The target is the tail assembly chaperone.

Target sequence: MANVNFDFNKVKRSFMTVTLKDNRRIVVKMPMKKTFEKLTALQEIDTESMTAEDAMDTMGGLCAEILSNNMTRERVTVQEITENYDIEEMEALIDAYMEFAGGVKNDPN

Starting minibinder sequence: NPLSASDMIRILKIVLSNITKVFILIIFTKREVKKAKDETEEEKAAERAAMQAEVKEILKETKEQVEAVKQ

Predicted starting complex, target first:
Amino acid sequence: MANVNFDFNKVKRSFMTVTLKDNRRIVVKMPMKKTFEKLTALQEIDTESMTAEDAMDTMGGLCAEILSNNMTRERVTVQEITENYDIEEMEALIDAYMEFAGGVKNDPN
Amino acid sequence: NPLSASDMIRILKIVLSNITKVFILIIFTKREVKKAKDETEEEKAAERAAMQAEVKEILKETKEQVEAVKQ
């Protein structure tokens, strides 16, 4: 009798490794359905009443959500992102994540 | 058709790209208006209104792009 063994823990996965300014290494996973739903819900956000601080917190929250979807279940807070990273650094992380999630590189077409 | 994994990733990239533009625009506009000591309240209100109009246009385009992927 032949056995078929399938182990979800042995499925090859794509990762994005992020080294934070405090030298923690966060191994970010591909977006899951929950990640997709959370991040795309930002389309519904009410922007008319946002202060600059609200927008910074929301952008930091986007970064924290990306980073908190990781292999070790380590939590990254909005506060630690907004206190230690500027807008350019946050944008760079989001850009790297979009490239990672899409498998984007030099696609020749 | 149900959304493929690639369609979901395309939608995610569209949303993230456009939403970060919105947040950056809000942040820079609101900070610049706060620092503008020589501007009248009418001038400040006009700058905020122009920013909100641009934000609304970006969000509208985002919805259109997302719907186009879903087709």
């Amino acid at each position: 009798m032949a056995n078929v063994n399938f182990d979800f823990n042995k499925v090859k996965r794509s990762f994005m490794t992020v080294t934070l300014k405090d030298n923690r290494r966060i191994v970010v996973k591909m977006p899951m359905k929950k990640t997709f739903e959370k991040l795309t819900a930002l389309q519904e956000i009410d922007t008319e009443s946002m202060t600059a601080e609200d927008a910074m917190d929301t952008m930091g929250g986007l970064c924290a959500e990306i980073l908190s979807n990781n292999m070790t279940r380590e939590r990254v807070t909005v506060q630690e992102i907004t206190e230690n990273y500027d807008i350019e650094e946050m944008e760079a992380l989001i850009d790297a994540y979009m490239e990672f999630a899409g498998g984007v590189k030099n696609d020749p077409n | 058709n149900p959304l493929s994994a690639s369609d979901m990733i395309r939608i995610l990239k569209i949303v993230l790209s456009n939403i970060t533009k919105v947040f950056i625009l809000i942040i820079f506009t609101k900070r610049e208006v706060k620092k503008a000591k020589d501007e009248t309240e009418e001038e400040k209100a006009a700058e905020r209104a122009a920013m909100q109009a641009e934000v609304k246009e970006i969000l509208k385009e985002t919805k259109e792009q997302v719907e186009a992927v879903k087709q």

All structures and outcomes here were computed, and none was checked by experiment.

## Mutant 1: I27A/K63R

Ile27, in the binder's first helix, packed against the target's Ala55, Met56 and Ile87, while Lys63 in the second helix only grazed Gln43. The mutant was a poorer predicted binder, and the starting sequence remained the working design. Ala27 reached only Met56, and Arg63 had no steady contact. Shortening the isoleucine may have left a hydrophobic patch underfilled, though the two mutations were not tested separately.

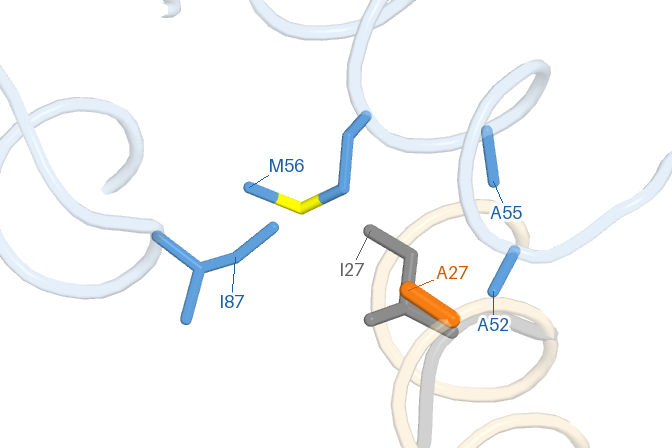
I27A beside target Ala55, Met56 and Ile87, with the old side chain in gray, the new one in orange and the target's residues in blue. In every panel, a dashed line is a polar contact in that particular model; the text counts only contacts that most of the models share.

## Mutant 2: L12H/K13L

In the binder's first helix, Leu12 lay against target Pro31 and Leu39, and Lys13 against Met98. Predicted affinity decreased sharply, and the pair was dropped. His12 added target Phe36 to its partners and Leu13 added Ala101, but binder Val15 lost Thr40, and the salt bridge from binder Lys56 to Glu48 disappeared. A polar imidazole may be a poor substitute for leucine among nonpolar neighbors, even when it touches more of them.

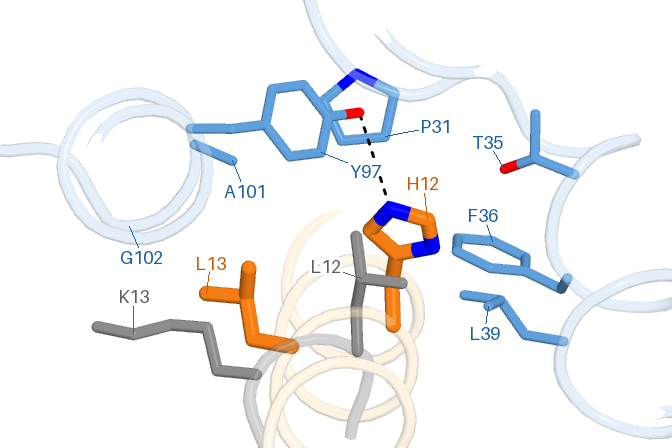
L12H/K13L with target Pro31, Phe36, Leu39 and Ala101.

## Mutant 3: K30L/L59K

Binder Lys30, late in the first helix, hydrogen-bonded to the backbone of target Met50, and Leu59 in the second helix barely reached Thr47. The mutant came out ahead in the prediction and became the working design. Leu30 gave up the hydrogen bond and packed on target Thr51 and Ala52. Lys59 hydrogen-bonded to the Ile45 backbone and to Thr47, which it also lay against. A long side chain ending in an amine plausibly suits the exposed oxygens of this target loop, but either mutation could have supplied the gain.

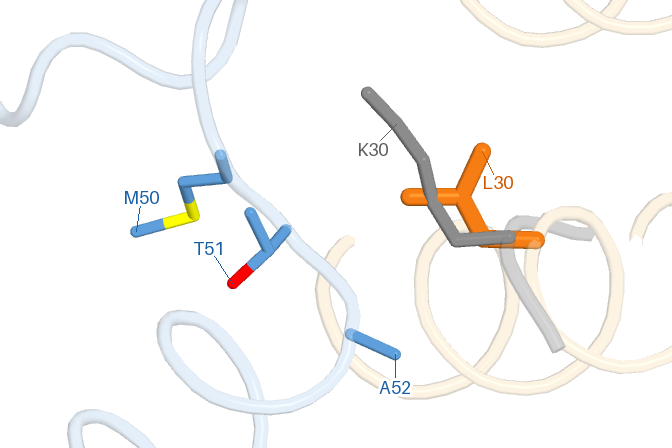
K30L next to target Met50, Thr51 and Ala52.

## Mutant 4: I9V/I27L

In the working design, binder Ile9 touched target Pro31 and Ala101, and Ile27 rested on Ala55, Met56 and Ile87. These mutations were predicted to destabilize the complex greatly and were not kept. Val9 retained only Ala101. Leu27 held on to Ile87 but traded Ala55 and Met56 for Ala52. Leucine matches isoleucine in size but branches farther from the backbone, so the shape of the side chain may matter at this patch.

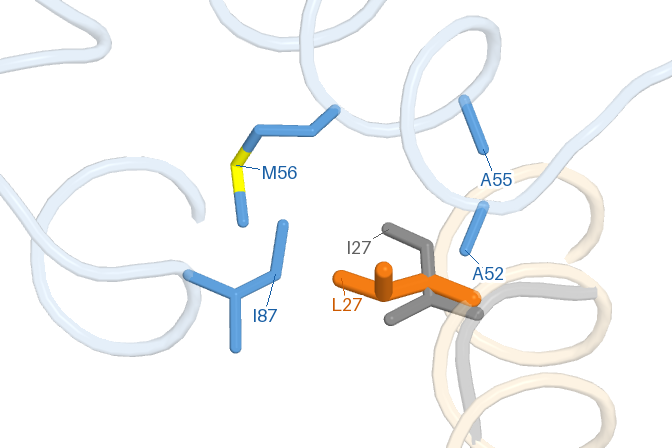
I27L among target Ala52, Ala55, Met56 and Ile87.

## Mutant 5: I26Q/K59R

Binder Ile26 packed on target Thr47, Met50 and Ala55, and Lys59 hydrogen-bonded to Ile45 and Thr47. The mutant fell behind in the prediction and was set aside. Gln26 stayed on Thr47 and bonded to its backbone, but left Met50 and Ala55. Arg59 bonded to the backbones of Gln43 and Ile45, while binder Phe23 lost target Met59. The new hydrogen bonds apparently did not make up for the lost nonpolar packing.

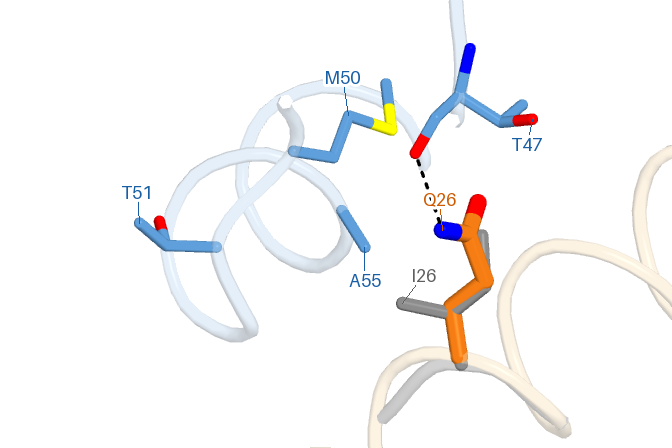
I26Q with target Thr47, Met50 and Ala55.

## Mutant 6: I9V/L30Q

Binder Ile9 sat against target Pro31 and Ala101, and Leu30 against Thr51 and Ala52. Predicted affinity was essentially unchanged, so the working design stood. Val9 again touched only Ala101. Gln30 kept Ala52 and replaced the Thr51 contact with a hydrogen bond to the Met50 backbone, perhaps an even exchange. Because I9V was tolerated here, I27L was the likelier source of the large loss in mutant 4.

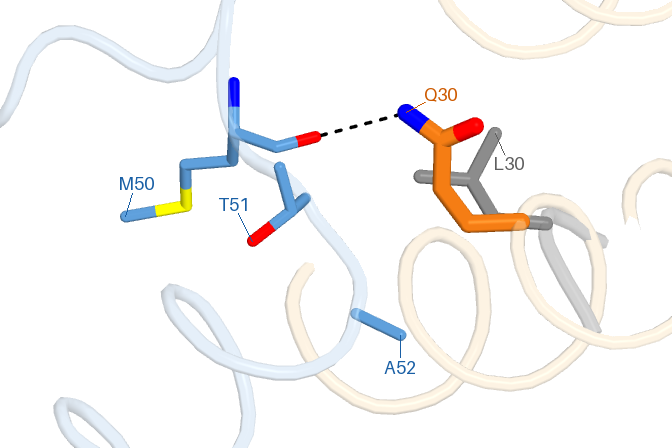
L30Q beside target Met50, Thr51 and Ala52.

## Mutant 7: K13F/R31K

Binder Lys13 lay on target Met98, and Arg31, also in the first helix, brushed Ala52, Met56 and Ile87. This was a much poorer predicted binder and was discarded. Phe13 still packed on Met98, Lys31 made no lasting contact, and binder Thr20 gained target Met59. These small shifts do not explain so large a loss. As in mutant 2, a hydrophobic residue had replaced Lys13, but in both cases a second mutation could have been responsible.

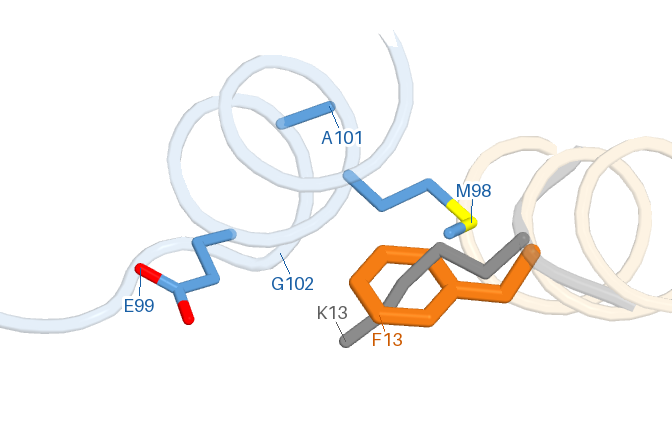
K13F near target Met98, Glu99 and Ala101.

## Mutant 8: F23N/V55M

Phe23, in the binder's first helix, nestled among target Ile45, Met50, Thr58 and Met59, whereas Val55 in the second helix hardly touched Thr47. Predicted affinity fell steeply, and the working design was retained. The mutant could not be placed on the target with confidence, so its contacts are unknown. A small, polar asparagine would leave much of the ring's hydrophobic site empty, which makes F23N the more probable cause, although V55M may have contributed.

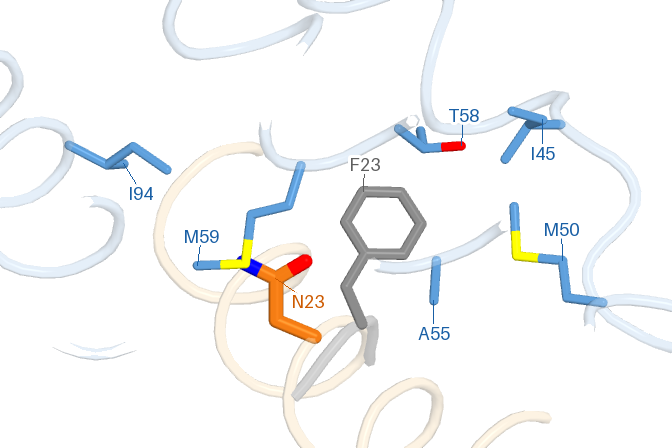
F23N with the mutant laid onto the earlier design's pose, near target Ile45, Met50, Thr58 and Met59.

## Mutant 9: L12T/L30M

Binder Leu12 contacted target Pro31 and Leu39, and Leu30 contacted Thr51 and Ala52. The pair was predicted to destabilize the complex and was not carried forward. Thr12 only skimmed Phe36 and Leu39, and Met30 kept Ala52 alone. Binder Leu3 picked up Phe36 and Lys13 picked up Gly102, evidently without making up the difference. Threonine is probably too short and polar to fill the leucine's place at position 12.

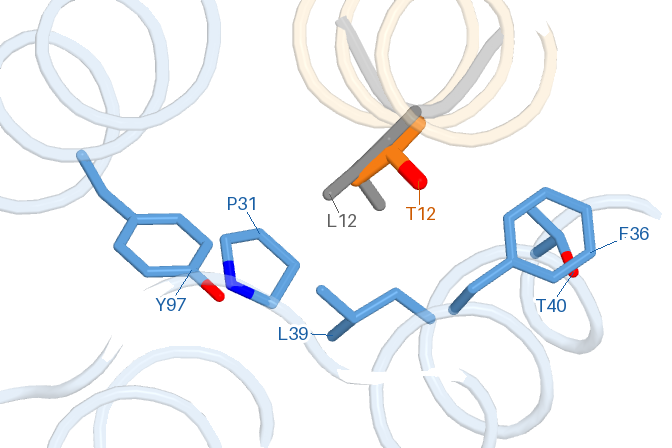
L12T facing target Pro31, Phe36 and Leu39.

## Mutant 10: M8L/L30K

Met8, early in the binder's first helix, leaned on target Phe36, and Leu30 on Thr51 and Ala52. The prediction put this mutant behind the working design, which stayed in place. Leu8 kept Phe36. The restored Lys30 bonded to the Met50 backbone again and touched Ala52, but binder Phe23 and Lys59 both lost their contacts with target Ile45. A looser hold on that loop may account for the decline, though it cannot be traced to one mutation.

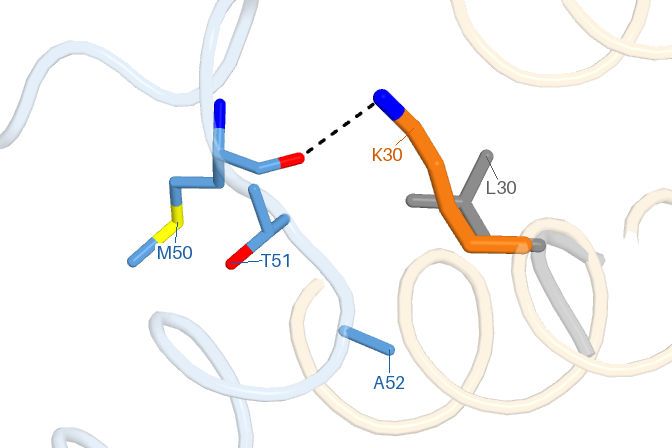
L30K alongside target Met50, Thr51 and Ala52.

## Mutant 11: L12F/F23W

Binder Leu12 packed on target Pro31 and Leu39, and Phe23 on Ile45, Met50, Thr58 and Met59. Predicted affinity decreased by a wide margin, and neither mutation was adopted. Phe12 spread onto Thr35, Phe36, Tyr97 and Ala101, and Trp23 gained Thr47 and Ala55 while losing Met59. Meanwhile, binder Met8 and Ile11 came off Phe36, and Ile9 came off Ala101. The larger rings may have made their extra contacts at the cost of the helix's overall fit.

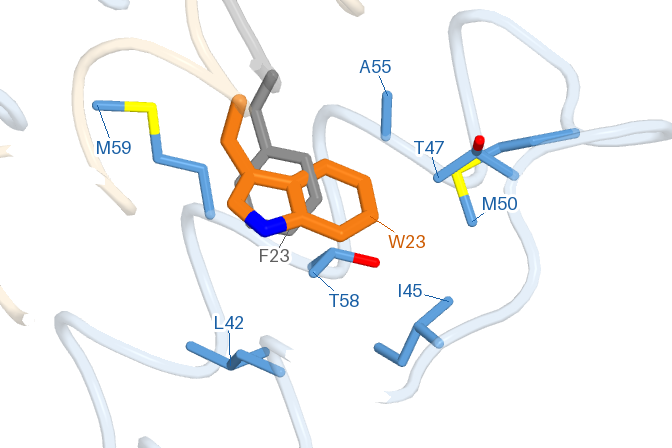
F23W amid target Ile45, Thr47, Met50, Ala55, Thr58 and Met59.

## Mutant 12: R31F/K56Y

Binder Arg31 made only glancing contact with target Ala52, Met56 and Ile87, and Lys56 in the second helix had no steady partner in the working design. The result was a poorer predicted binder, which was dropped. Neither aromatic residue settled on the target, and binder Ile26 lost Met50. The contacts offer little explanation, though rings that find no partner give up the solvation of a charged side chain for nothing in return.

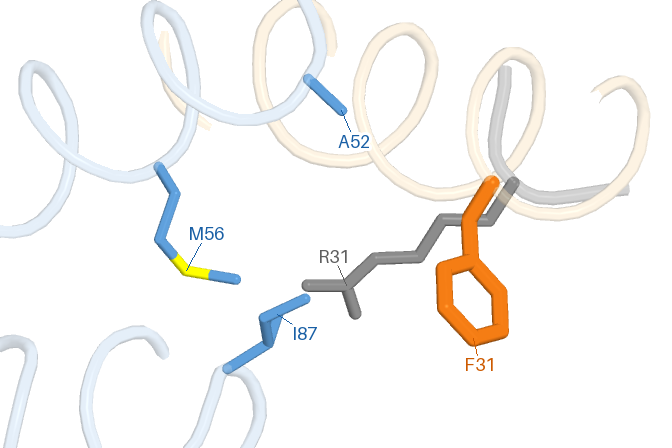
R31F near target Ala52, Met56 and Ile87.

## Mutant 13: K13R/T62I

Binder Lys13 rested on target Met98, and Thr62 in the second helix lightly touched Gln43. The mutant came out about level in the prediction and did not replace the working design. Arg13 kept the Met98 packing, hydrogen-bonded to that residue's backbone and formed a salt bridge with Glu99. Ile62 packed on Gln43. Polar contacts at the edge of an interface compete with water, which may be why these additions brought no clear benefit.

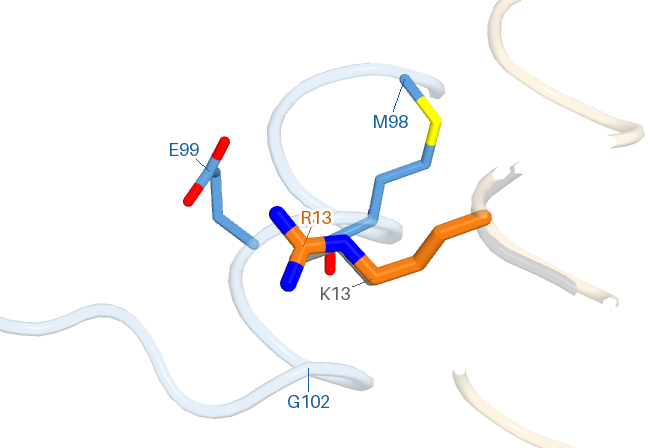
K13R with target Met98, Glu99 and Gly102.

## Mutant 14: V15N/L30D

Val15, in the binder's first helix, lay against target Thr40 and Gln43, and Leu30 against Thr51 and Ala52. Predicted affinity decreased, leaving the working design as it was. Asn15 hydrogen-bonded to Gln43 but lost Thr40, and Asp30 touched only Ala52. Binder Ile11, Phe23 and Ile26 also lost Phe36, Ile45 and Thr47, respectively. Asparagine and aspartate are both less favorable within a helix, and either may have loosened the packing along this one.

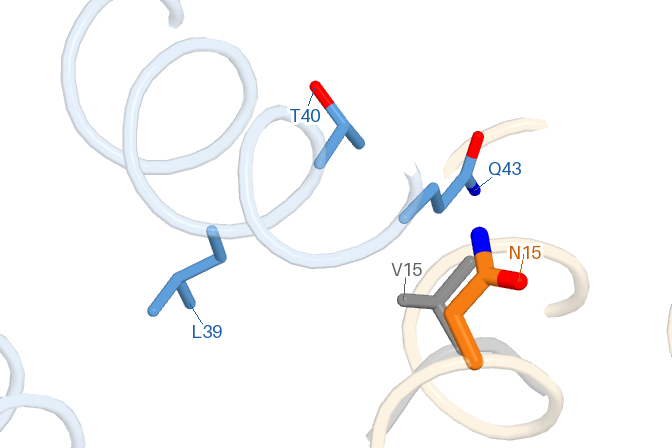
V15N beside target Leu39, Thr40 and Gln43.

## Mutant 15: I27V/L30A

Binder Ile27 covered target Ala55, Met56 and Ile87, and Leu30 covered Thr51 and Ala52. The mutations were predicted to leave the stability of the complex about the same, and were not taken up. Val27 kept Met56 and Ile87, while Ala30 barely reached Ala52. Valine shares isoleucine's branching next to the backbone, which may explain why it preserved the pair of contacts that alanine and leucine had not. A large side chain at position 30 appeared dispensable in this setting.

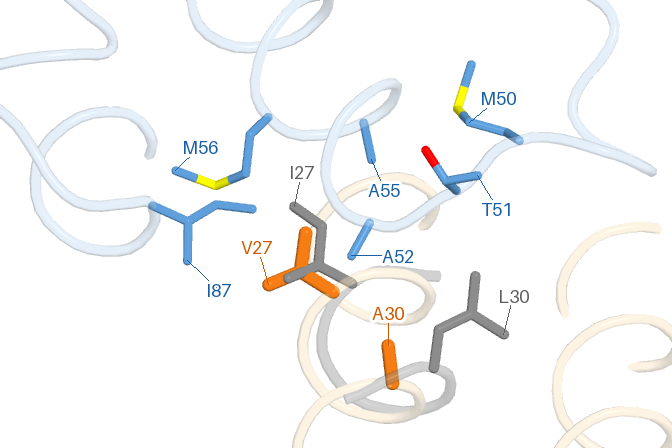
I27V/L30A with target Thr51, Ala52, Ala55, Met56 and Ile87.

## Mutant 16: I19M/F28K

In the binder's first helix, Ile19 packed on target Leu42 and Phe28 on Ile87. The mutant was a better predicted binder and took over as the working design. Met19 stayed on Leu42, Lys28 had no steady target contact, and binder Phe23 now reached Leu42 as well. The flexible methionine may have let the neighboring ring settle against that residue, or lysine may have suited a partly exposed position better than phenylalanine. The two effects could not be separated.

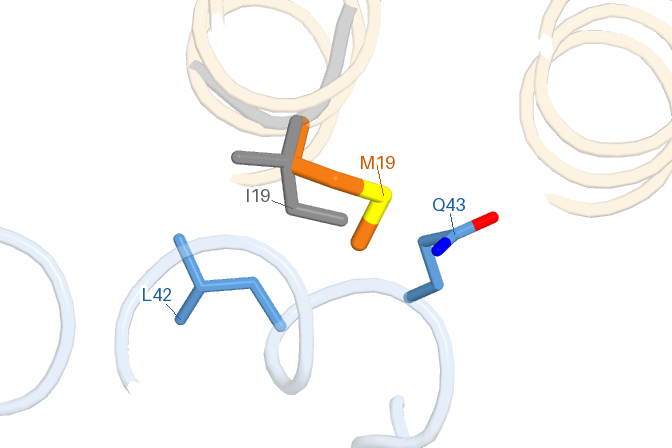
I19M next to target Leu42 and Gln43.

## Mutant 17: Q52R/K59L

From the binder's second helix, Gln52 hydrogen-bonded to the backbone of target Thr47, and Lys59 to the Ile45 backbone and to Thr47. Predicted affinity hardly moved, and mutant 16 remained the working design. Arg52 bonded to the backbones of Thr47, Glu48 and Met50 and packed on Glu48, while Leu59 reverted to a faint contact with Thr47. The arginine's wider hold on the loop may have offset the loss of the lysine's hydrogen bonds.

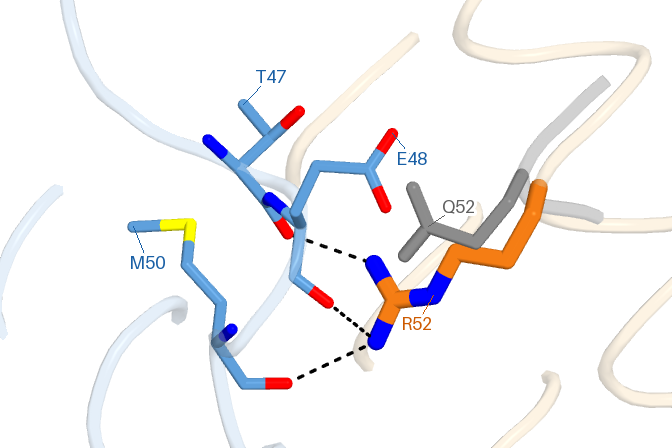
Q52R by target Thr47, Glu48 and Met50.

## Mutant 18: L16R/V66K

Leu16, midway along the binder's first helix, was surrounded by target Leu39, Leu62, Tyr97 and Met98. Val66 in the second helix just grazed Gln43. The mutations were predicted to destabilize the complex severely and were discarded. No reliable placement on the target emerged, so there were no new contacts to compare. Burying a charged arginine in the leucine's hydrophobic pocket is the likeliest cause, although V66K was not tested alone.

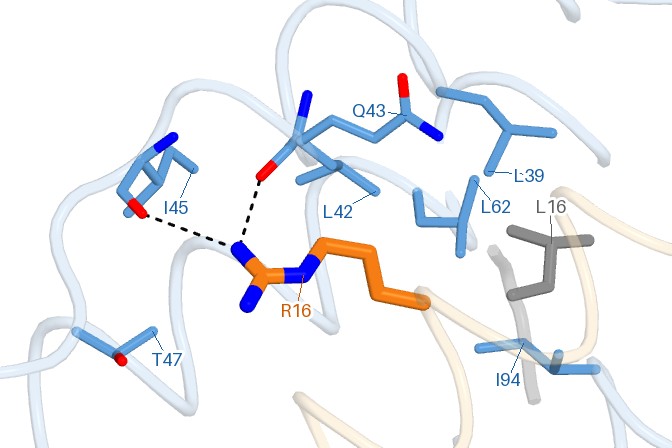
L16R with target Leu39, Leu42, Leu62 and Ile94.

## The final design and what the target favors

The best design was mutant 16, which carried I19M/F28K/K30L/L59K relative to the start. It was a far better predicted binder than the starting sequence, and its interface was modelled with confidence.

Final sequence: NPLSASDMIRILKIVLSNMTKVFILIIKTLREVKKAKDETEEEKAAERAAMQAEVKEIKKETKEQVEAVKQ

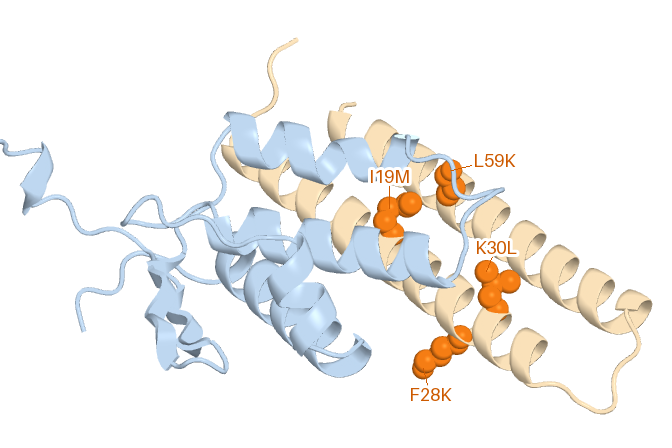
The final complex, with the target in pale blue, the binder in pale orange and the side chains that differ from the start as orange spheres.

The predictions favored a closely fitted hydrophobic face on the binder's first helix, although every mutant paired two mutations, so preferences at single positions are inferences. That face centered on binder Leu12 against target Pro31 and Leu39, Leu16 against Leu39, Leu62, Tyr97 and Met98, and Phe23 against Leu42, Met50, Thr58 and Met59. At binder position 27, a beta-branched isoleucine or valine suited target Met56 and Ile87. Nonpolar Val15, Met19 and Ile26 filled out the surface, with Met8 and Ile11 covering target Phe36.

Around the edge, the predictions favored lysine or arginine at binder position 13 and accepted lysine at 28. Position 30 tolerated leucine, glutamine or alanine in the combinations tried. The second helix contributed hydrogen bonds to the target loop from Ile45 to Met50, through either Gln52 with Lys59 or Arg52 alone.

The changes to avoid, on these predictions, were polar or charged residues on the hydrophobic face, larger rings at binder positions 12 and 23, alanine or leucine at 27, and aromatic replacements for charged residues at the edge. Extra contacts alone did not reliably raise predicted affinity, particularly when they displaced existing packing.